Scientist: This site on the bacterial quinol monooxygenase YgiN mixes oily side chains with charged ones and exposed backbone. How does a minibinder cover the former while satisfying the polar groups?

Target sequence: MKHLPMGWLLPAAVLFGFTMSGTAAHTTEKEANMKSGKTAKVTAESIVRLSRITVDPERLAEYLVFATECGRRSMAEEPGVLMMYSMQDKAHPEQITILEIYADSAAYERHIKTPHFQKYKQGTLAMVRKLELLDQTPLVPEMKMK

Starting binder: SDEERIRALAKKLGMSKEDQEDFTEDFLELLEEWFENRGSIEISPYFEAFKDVYGMSESDLRQFRQLFFDIIQEPR

In silico complex, binder last:
Amino acid sequence: MKHLPMGWLLPAAVLFGFTMSGTAAHTTEKEANMKSGKTAKVTAESIVRLSRITVDPERLAEYLVFATECGRRSMAEEPGVLMMYSMQDKAHPEQITILEIYADSAAYERHIKTPHFQKYKQGTLAMVRKLELLDQTPLVPEMKMK
Amino acid sequence: SDEERIRALAKKLGMSKEDQEDFTEDFLELLEEWFENRGSIEISPYFEAFKDVYGMSESDLRQFRQLFFDIIQEPR
Repeated sequence: MKHLPMGWLLPAAVLFGFTMSGTAAHTTEKEANMKSGKTAKVTAESIVRLSRITVDPERLAEYLVFATECGRRSMAEEPGVLMMYSMQDKAHPEQITILEIYADSAAYERHIKTPHFQKYKQGTLAMVRKLELLDQTPLVPEMKMK
Repeated sequence: SDEERIRALAKKLGMSKEDQEDFTEDFLELLEEWFENRGSIEISPYFEAFKDVYGMSESDLRQFRQLFFDIIQEPR
């Protein structure tokens, strides 16, 4: 009988065994949002995310080729991708951060189905040691790169 | 559902019925851990442990990784 040892899956973060019960924001159909959600601007419906990727150091150069091509194609070809700005930590080059902004959830759903995203995901599957997907609230949503 | 996709993978990989149940439980636990920590866990040791426990080929491990990343990146 095969199983992973239970202690293997119990990290020190077990102290909070009780998580948020959803006072669940049932996804109410916000009519106003649907009327304005097709513009290429950051709104309340936009997804703003930091992706933090820790990459296998021996595969880092290869990973960067995949990641930069995906970012370049996303910005060039997808109007719903408002920002995809990848950054490499100067002190820890295997740590990559990507600021991602999608116009809305539909834009994100289209993005993850694109050939360029799939090429990135399938090409880098074995290179990723950690992936954090950290949703953010923009403090100045109208701010733009000059 | 995630569980149905995981069971389908275990069957596709040729696991015994007992291993299909164990694998599904372990995979769901890994997903729960990942979500509870907002991804701030080292996932490579888990992938290696699954490979060792369930006797996965490199091709099997690739399919496992692919399903894991699909699930966590899909909208909720």

Colleague: The structures and outcomes here are all predictions, untested by experiment. Each candidate is built on, and compared with, the best design so far.

Scientist: Binder Arg65, in helix 4, rests against target Leu125 and Ala126. What does p.Arg65Leu do?

Colleague: It ranks worse, so arginine stays. Leucine reaches only Leu125, although that lost contact need not be the cause.

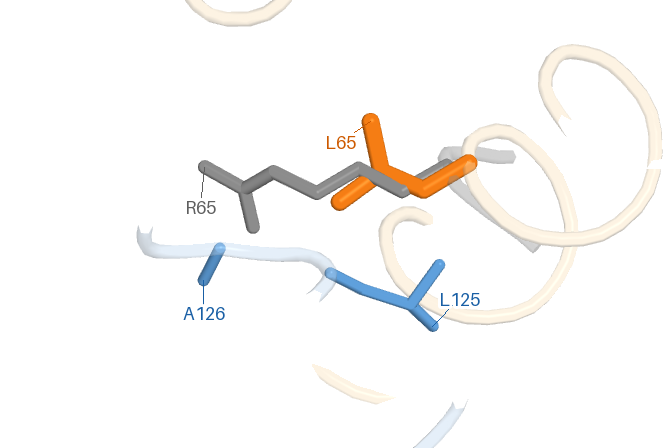
Mutation p.Arg65Leu beside target Leu125 and Ala126, with the old side chain gray, the new orange and target residues blue. These views use one predicted model apiece and draw its polar contacts as dashes; the discussion ignores those that don't recur across predictions.

Scientist: In the binder's loop, Gly39 grazes target Lys130, Leu131 and Glu132, while Ser40 contacts Glu132. What about p.Gly39Trp with p.Ser40Arg?

Colleague: Predicted binding is far weaker, and both are dropped. No reliable bound arrangement emerges. The loop may need glycine's flexibility or lack room for bulk.

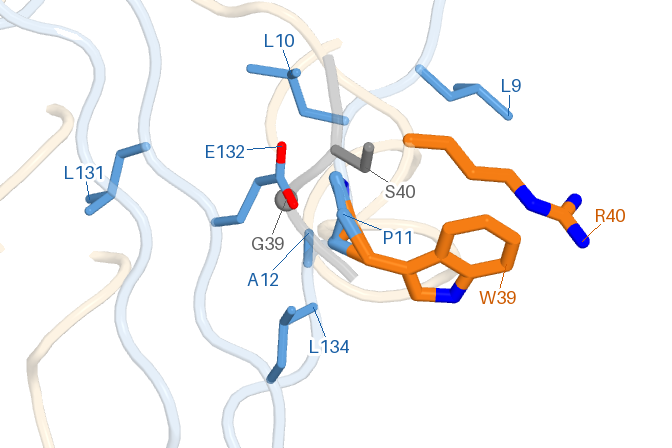
Mutations p.Gly39Trp and p.Ser40Arg near target Leu9 through Ala12, Leu131, Glu132 and Leu134.

Scientist: And p.Asn37Ser with p.Ile43Met? Binder Asn37 has no steady partner; Ile43 lies against target Arg129, their backbones hydrogen-bonded.

Colleague: The ranking hardly moves, and neither is kept. Methionine shifts toward target Lys130 but preserves the backbone bond, which plausibly tolerates different side chains.

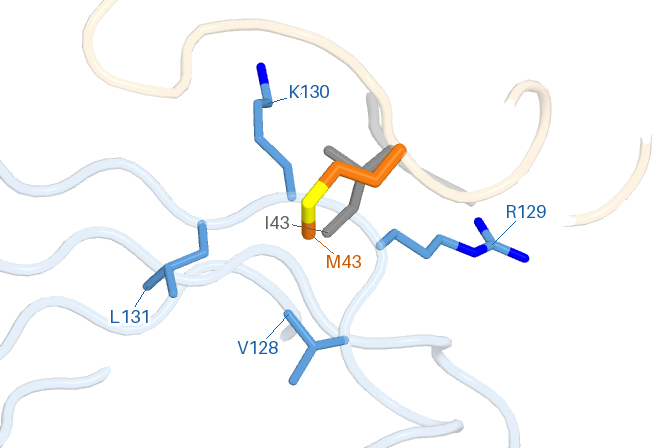
Mutation p.Ile43Met beside target Val128 through Leu131.

Scientist: Binder Trp34 hydrogen-bonds to target Leu131's backbone and touches Leu133; loop residue Glu42 forms salt bridges with target Arg129 and Lys130. How do p.Trp34Tyr and p.Glu42Asp fare?

Colleague: Computed binding goes up, and both carry forward. Tyrosine keeps the backbone bond, while the shorter aspartate only brushes its partners. Binder Glu18 gains a bond to target Met1's backbone, and binder Gln73 meets target Leu131. Tyrosine's hydroxyl may offer better bonding geometry, but neither mutation is isolated.

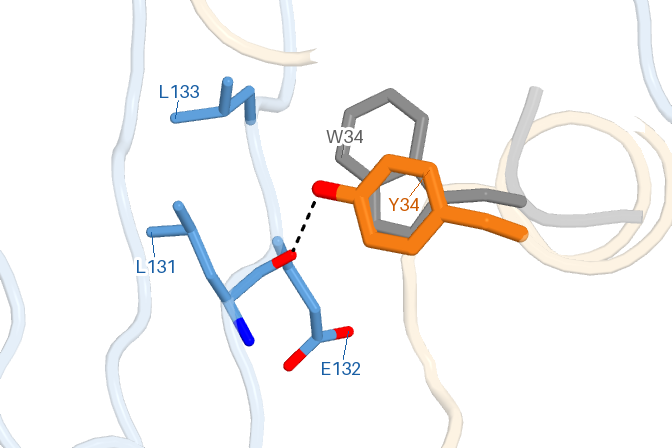
Mutation p.Trp34Tyr beside target Leu131, Glu132 and Leu133.

Scientist: What of p.Glu33Asp with p.Ile41Arg? Binder Glu33, in helix 2, contacts target Leu10, and Ile41 skims target Arg129 and Lys130.

Colleague: Predicted binding is about level, so neither stays. Both new side chains make only glancing contacts, suggesting peripheral positions.

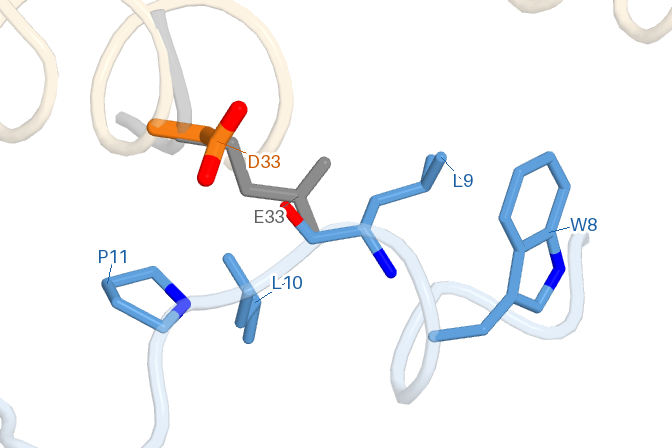
Mutation p.Glu33Asp near target Trp8 through Pro11.

Scientist: Binder Ser40 touches target Glu132, and Tyr46, in helix 3, leans on target Trp8. Suppose p.Ser40Lys joins p.Tyr46Met?

Colleague: That candidate is less likely to bind, by the model, and is discarded. Lysine still touches Glu132 without forming a salt bridge, and methionine moves to target Met6. Losing aromatic contact may matter, though either mutation could be responsible.

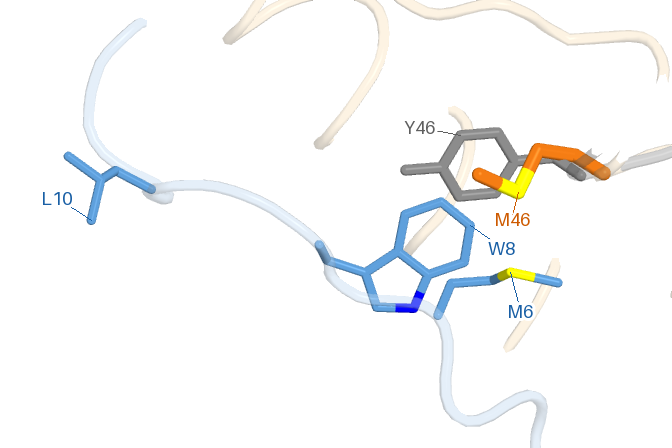
Mutation p.Tyr46Met near target Met6, Trp8 and Leu10.

Scientist: How about p.Glu33Leu, where the binder's glutamate meets target Leu10?

Colleague: It ranks about the same and is not adopted. Leucine keeps that contact, so a greasier side chain apparently adds little.

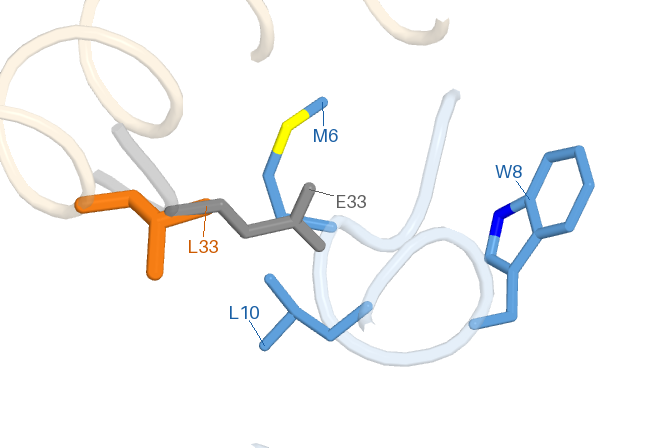
Mutation p.Glu33Leu near target Met6, Trp8 and Leu10.

Scientist: One helical turn away, binder Glu29 scarcely reaches target Leu4. What follows from p.Glu29Leu?

Colleague: Computed binding holds steady, and glutamate remains. Leucine merely grazes target Leu9, probably burying too little surface to help.

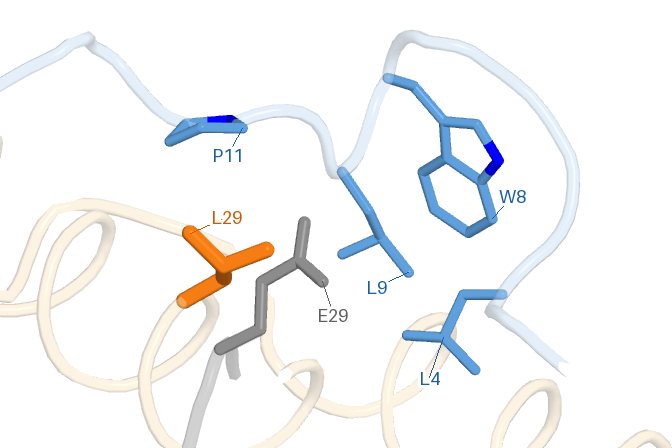
Mutation p.Glu29Leu near target Leu4, Trp8, Leu9 and Pro11.

Scientist: Binder Tyr34 bonds to target Leu131's backbone, and Asn37 now touches target Pro11. What happens with p.Tyr34Trp and p.Asn37His?

Colleague: This candidate is predicted to bind much more weakly and is set aside. Tryptophan lacks the backbone bond, and histidine only skims target Leu10 and Leu15. Tryptophan makes that bond in the starting binder, so its loss may depend on neighboring changes.

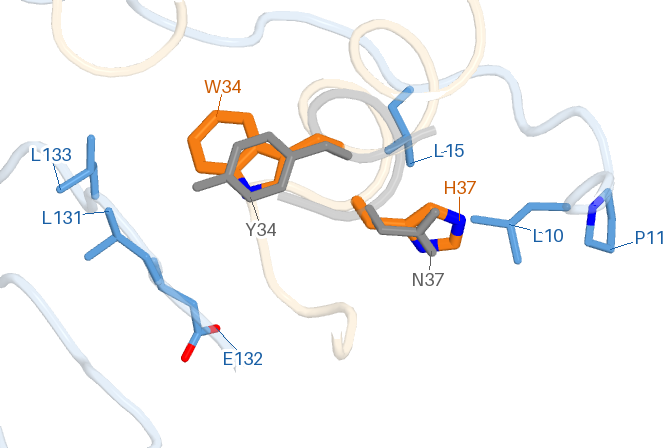
Mutations p.Tyr34Trp and p.Asn37His near target Leu10, Pro11, Leu15 and Leu131 through Leu133.

Scientist: And p.Glu33Asn, again at the contact with target Leu10?

Colleague: There is no clear change in rank, so Glu33 stays. Asparagine bonds to target Leu9's backbone and touches Pro11. The new bond may only repay the cost of displacing water.

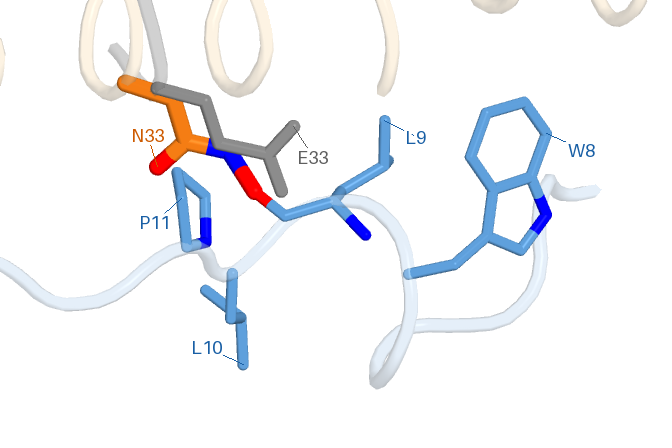
Mutation p.Glu33Asn beside target Trp8 through Pro11.

Scientist: Binder Asp26 contacts target His3 and Leu4, bonding to Leu4's backbone; Arg65 covers target Leu125 and Ala126. What about p.Asp26Glu with p.Arg65Glu?

Colleague: Computed binding goes down sharply, and both are rejected. Glu26 retains only Leu4 contact, without the bond, and Glu65 only Leu125. Binder Glu18 and Asp22 also lose bonds to the target's backbone. The longer acid may disturb the target's N-terminal segment, but the charge reversal could contribute too.

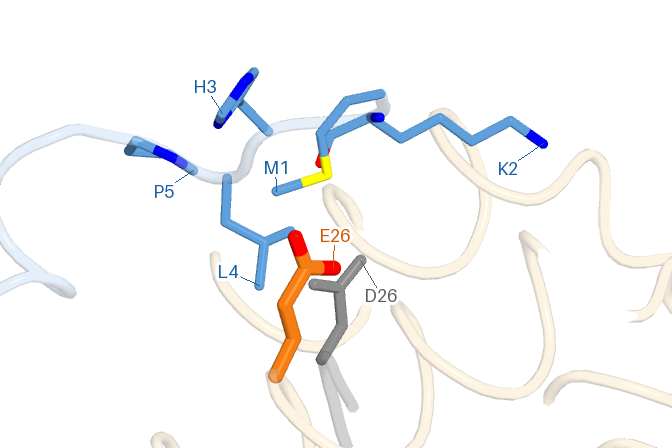
Mutation p.Asp26Glu beside target Met1 through Pro5.

Scientist: Consider p.Asp42Glu with p.Tyr54Phe. Binder Asp42 brushes target Arg129 and Lys130, and Tyr54 just reaches target His3.

Colleague: The pair ranks much the same and is not kept. Glutamate regains a salt bridge with Lys130, while phenylalanine has no stable partner. This hints that Tyr34 accounts for the earlier gain, without proving it.

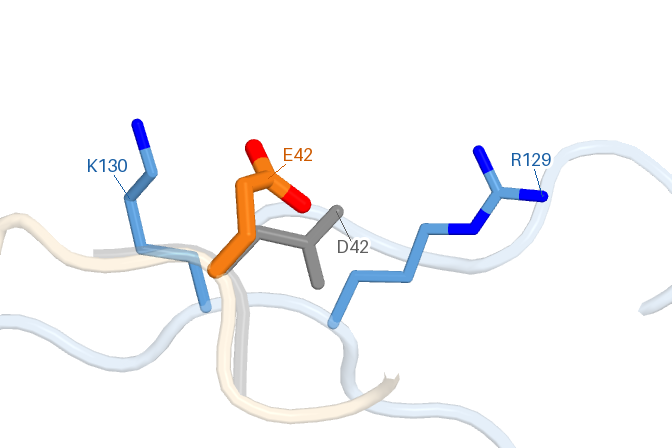
Mutation p.Asp42Glu near target Arg129 and Lys130, with the old binder overlaid on the new pose.

Scientist: Binder Asp70, in helix 4, has a salt bridge with target Lys121. How does p.Asp70Asn compare?

Colleague: Predicted binding is essentially unchanged, and aspartate stays. Asparagine hydrogen-bonds to the same lysine, so a neutral polar partner seems sufficient.

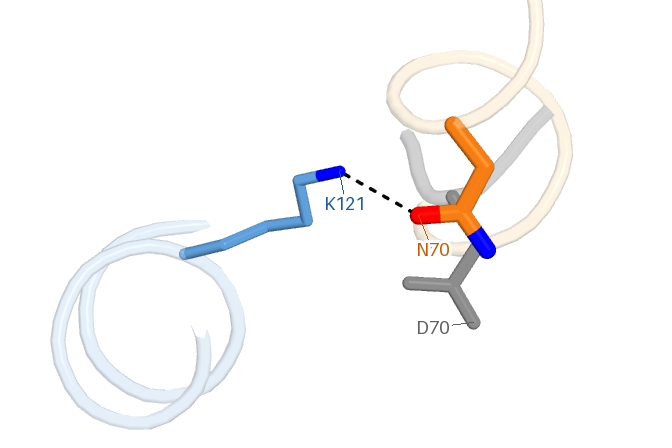
Mutation p.Asp70Asn beside target Lys121.

Scientist: Binder Gln73 touches target Leu131 and uses its own backbone to bond with target Tyr108. What does p.Gln73Trp bring?

Colleague: It is predicted to bind more tightly and becomes the best design so far. Tryptophan preserves the bond and nestles against target Phe117, Tyr120, Lys121, Leu131 and Leu133. Its broad ring probably buries a hydrophobic patch that glutamine leaves largely uncovered.

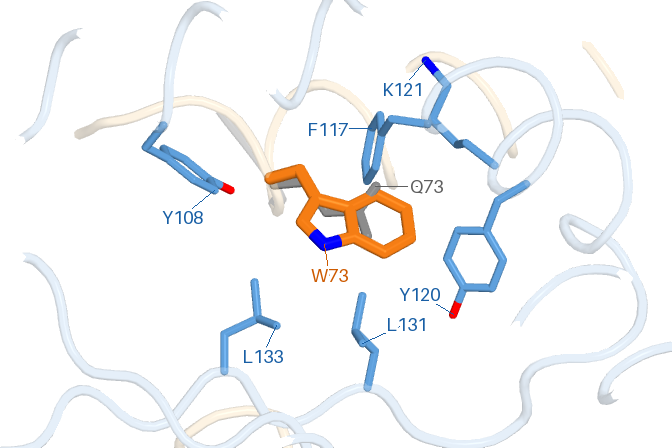
Mutation p.Gln73Trp among target Tyr108, Phe117, Tyr120, Lys121, Leu131 and Leu133.

Scientist: And p.Val53Leu with p.Gln66Glu? Binder Val53 sits against target Lys2 and Leu4, and Gln66 hydrogen-bonds to target Gln122.

Colleague: Computed binding barely shifts, so neither carries forward. Leucine adds target His3, and glutamate adds a salt bridge to target Lys121. Binder Asp22 loses its packing against His3, perhaps offsetting those additions.

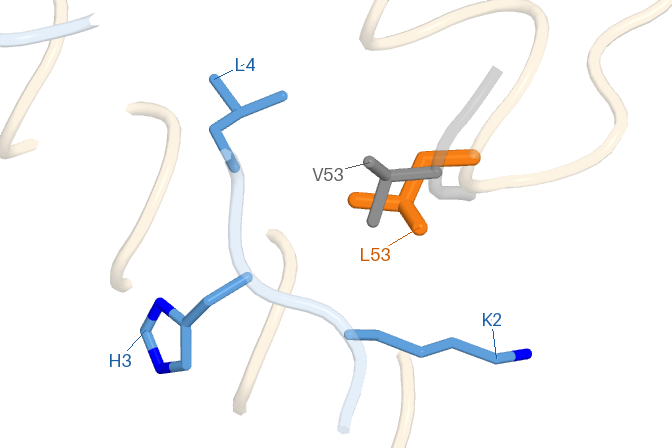
Mutation p.Val53Leu beside target Lys2, His3 and Leu4.

Scientist: Binder Arg65 still lies over target Leu125 and Ala126. What about p.Arg65Met?

Colleague: The rank is similar, and arginine is retained. Methionine hardly touches Leu125, so the contacts do not explain why it is tolerated while leucine ranks worse.

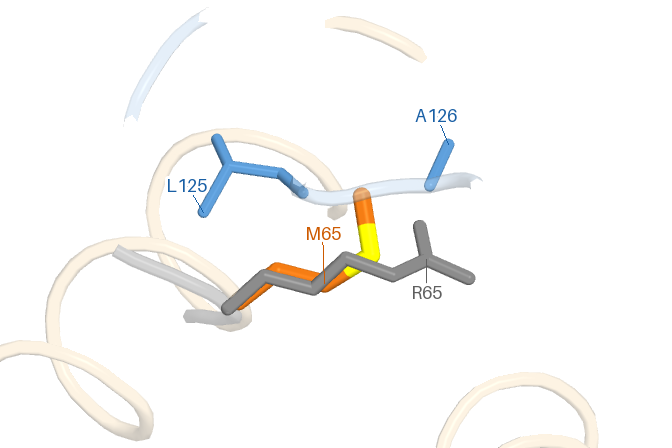
Mutation p.Arg65Met beside target Leu125 and Ala126.

Scientist: Binder Ser44, early in helix 3, lightly touches target Val128 and Arg129. How does p.Ser44Asp fare?

Colleague: It ranks far worse, so serine stays. Aspartate forms a salt bridge with Arg129, while binder Asp42 loses its contact there. The neighboring acids may compete or repel, though the contacts alone do not explain so large a drop.

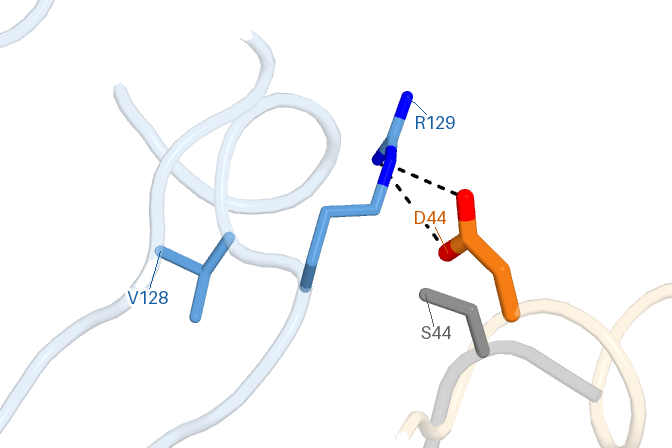
Mutation p.Ser44Asp beside target Val128 and Arg129.

Scientist: Which design comes out best overall?

Colleague: The one carrying p.Trp34Tyr, p.Glu42Asp and p.Gln73Trp. It ranks far better than the start, with a confidently predicted interface.

Its sequence: SDEERIRALAKKLGMSKEDQEDFTEDFLELLEEYFENRGSIDISPYFEAFKDVYGMSESDLRQFRQLFFDIIWEPR

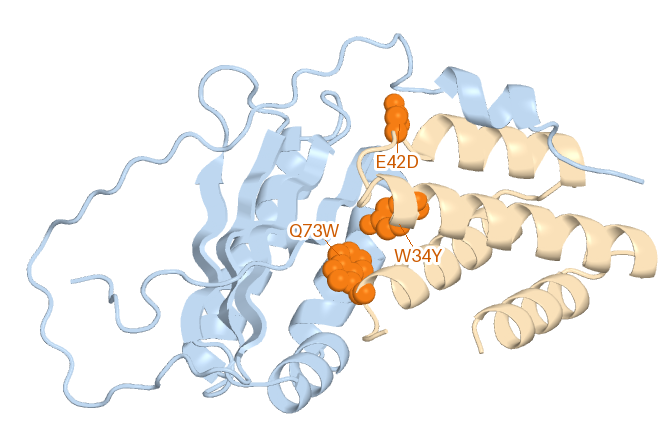
The final complex, with the target pale blue, the binder pale orange and side chains differing from the start as orange spheres.

Scientist: So what does this target want from a binder?

Colleague: The predictions most clearly favor a large aromatic at binder position 73, against the target patch around Phe117 and Tyr120. Nearby, binder Phe69 covers target Leu125, Val128 and Leu131. The favored design also bonds to the target's backbone through a short acid at 26, tyrosine at 34 and the main chain at 43, and offers target Lys121 a polar partner at 70.

They disfavor aspartate at binder position 44 and leucine at 65. Paired mutations also argue, less specifically, against bulk at 39 and 40, losing the aromatic at 46, tryptophan at 34 with histidine at 37, and glutamates at 26 and 65. Extra hydrophobicity at 29 or 33 adds little, and a new salt bridge is no guarantee of stronger predicted binding.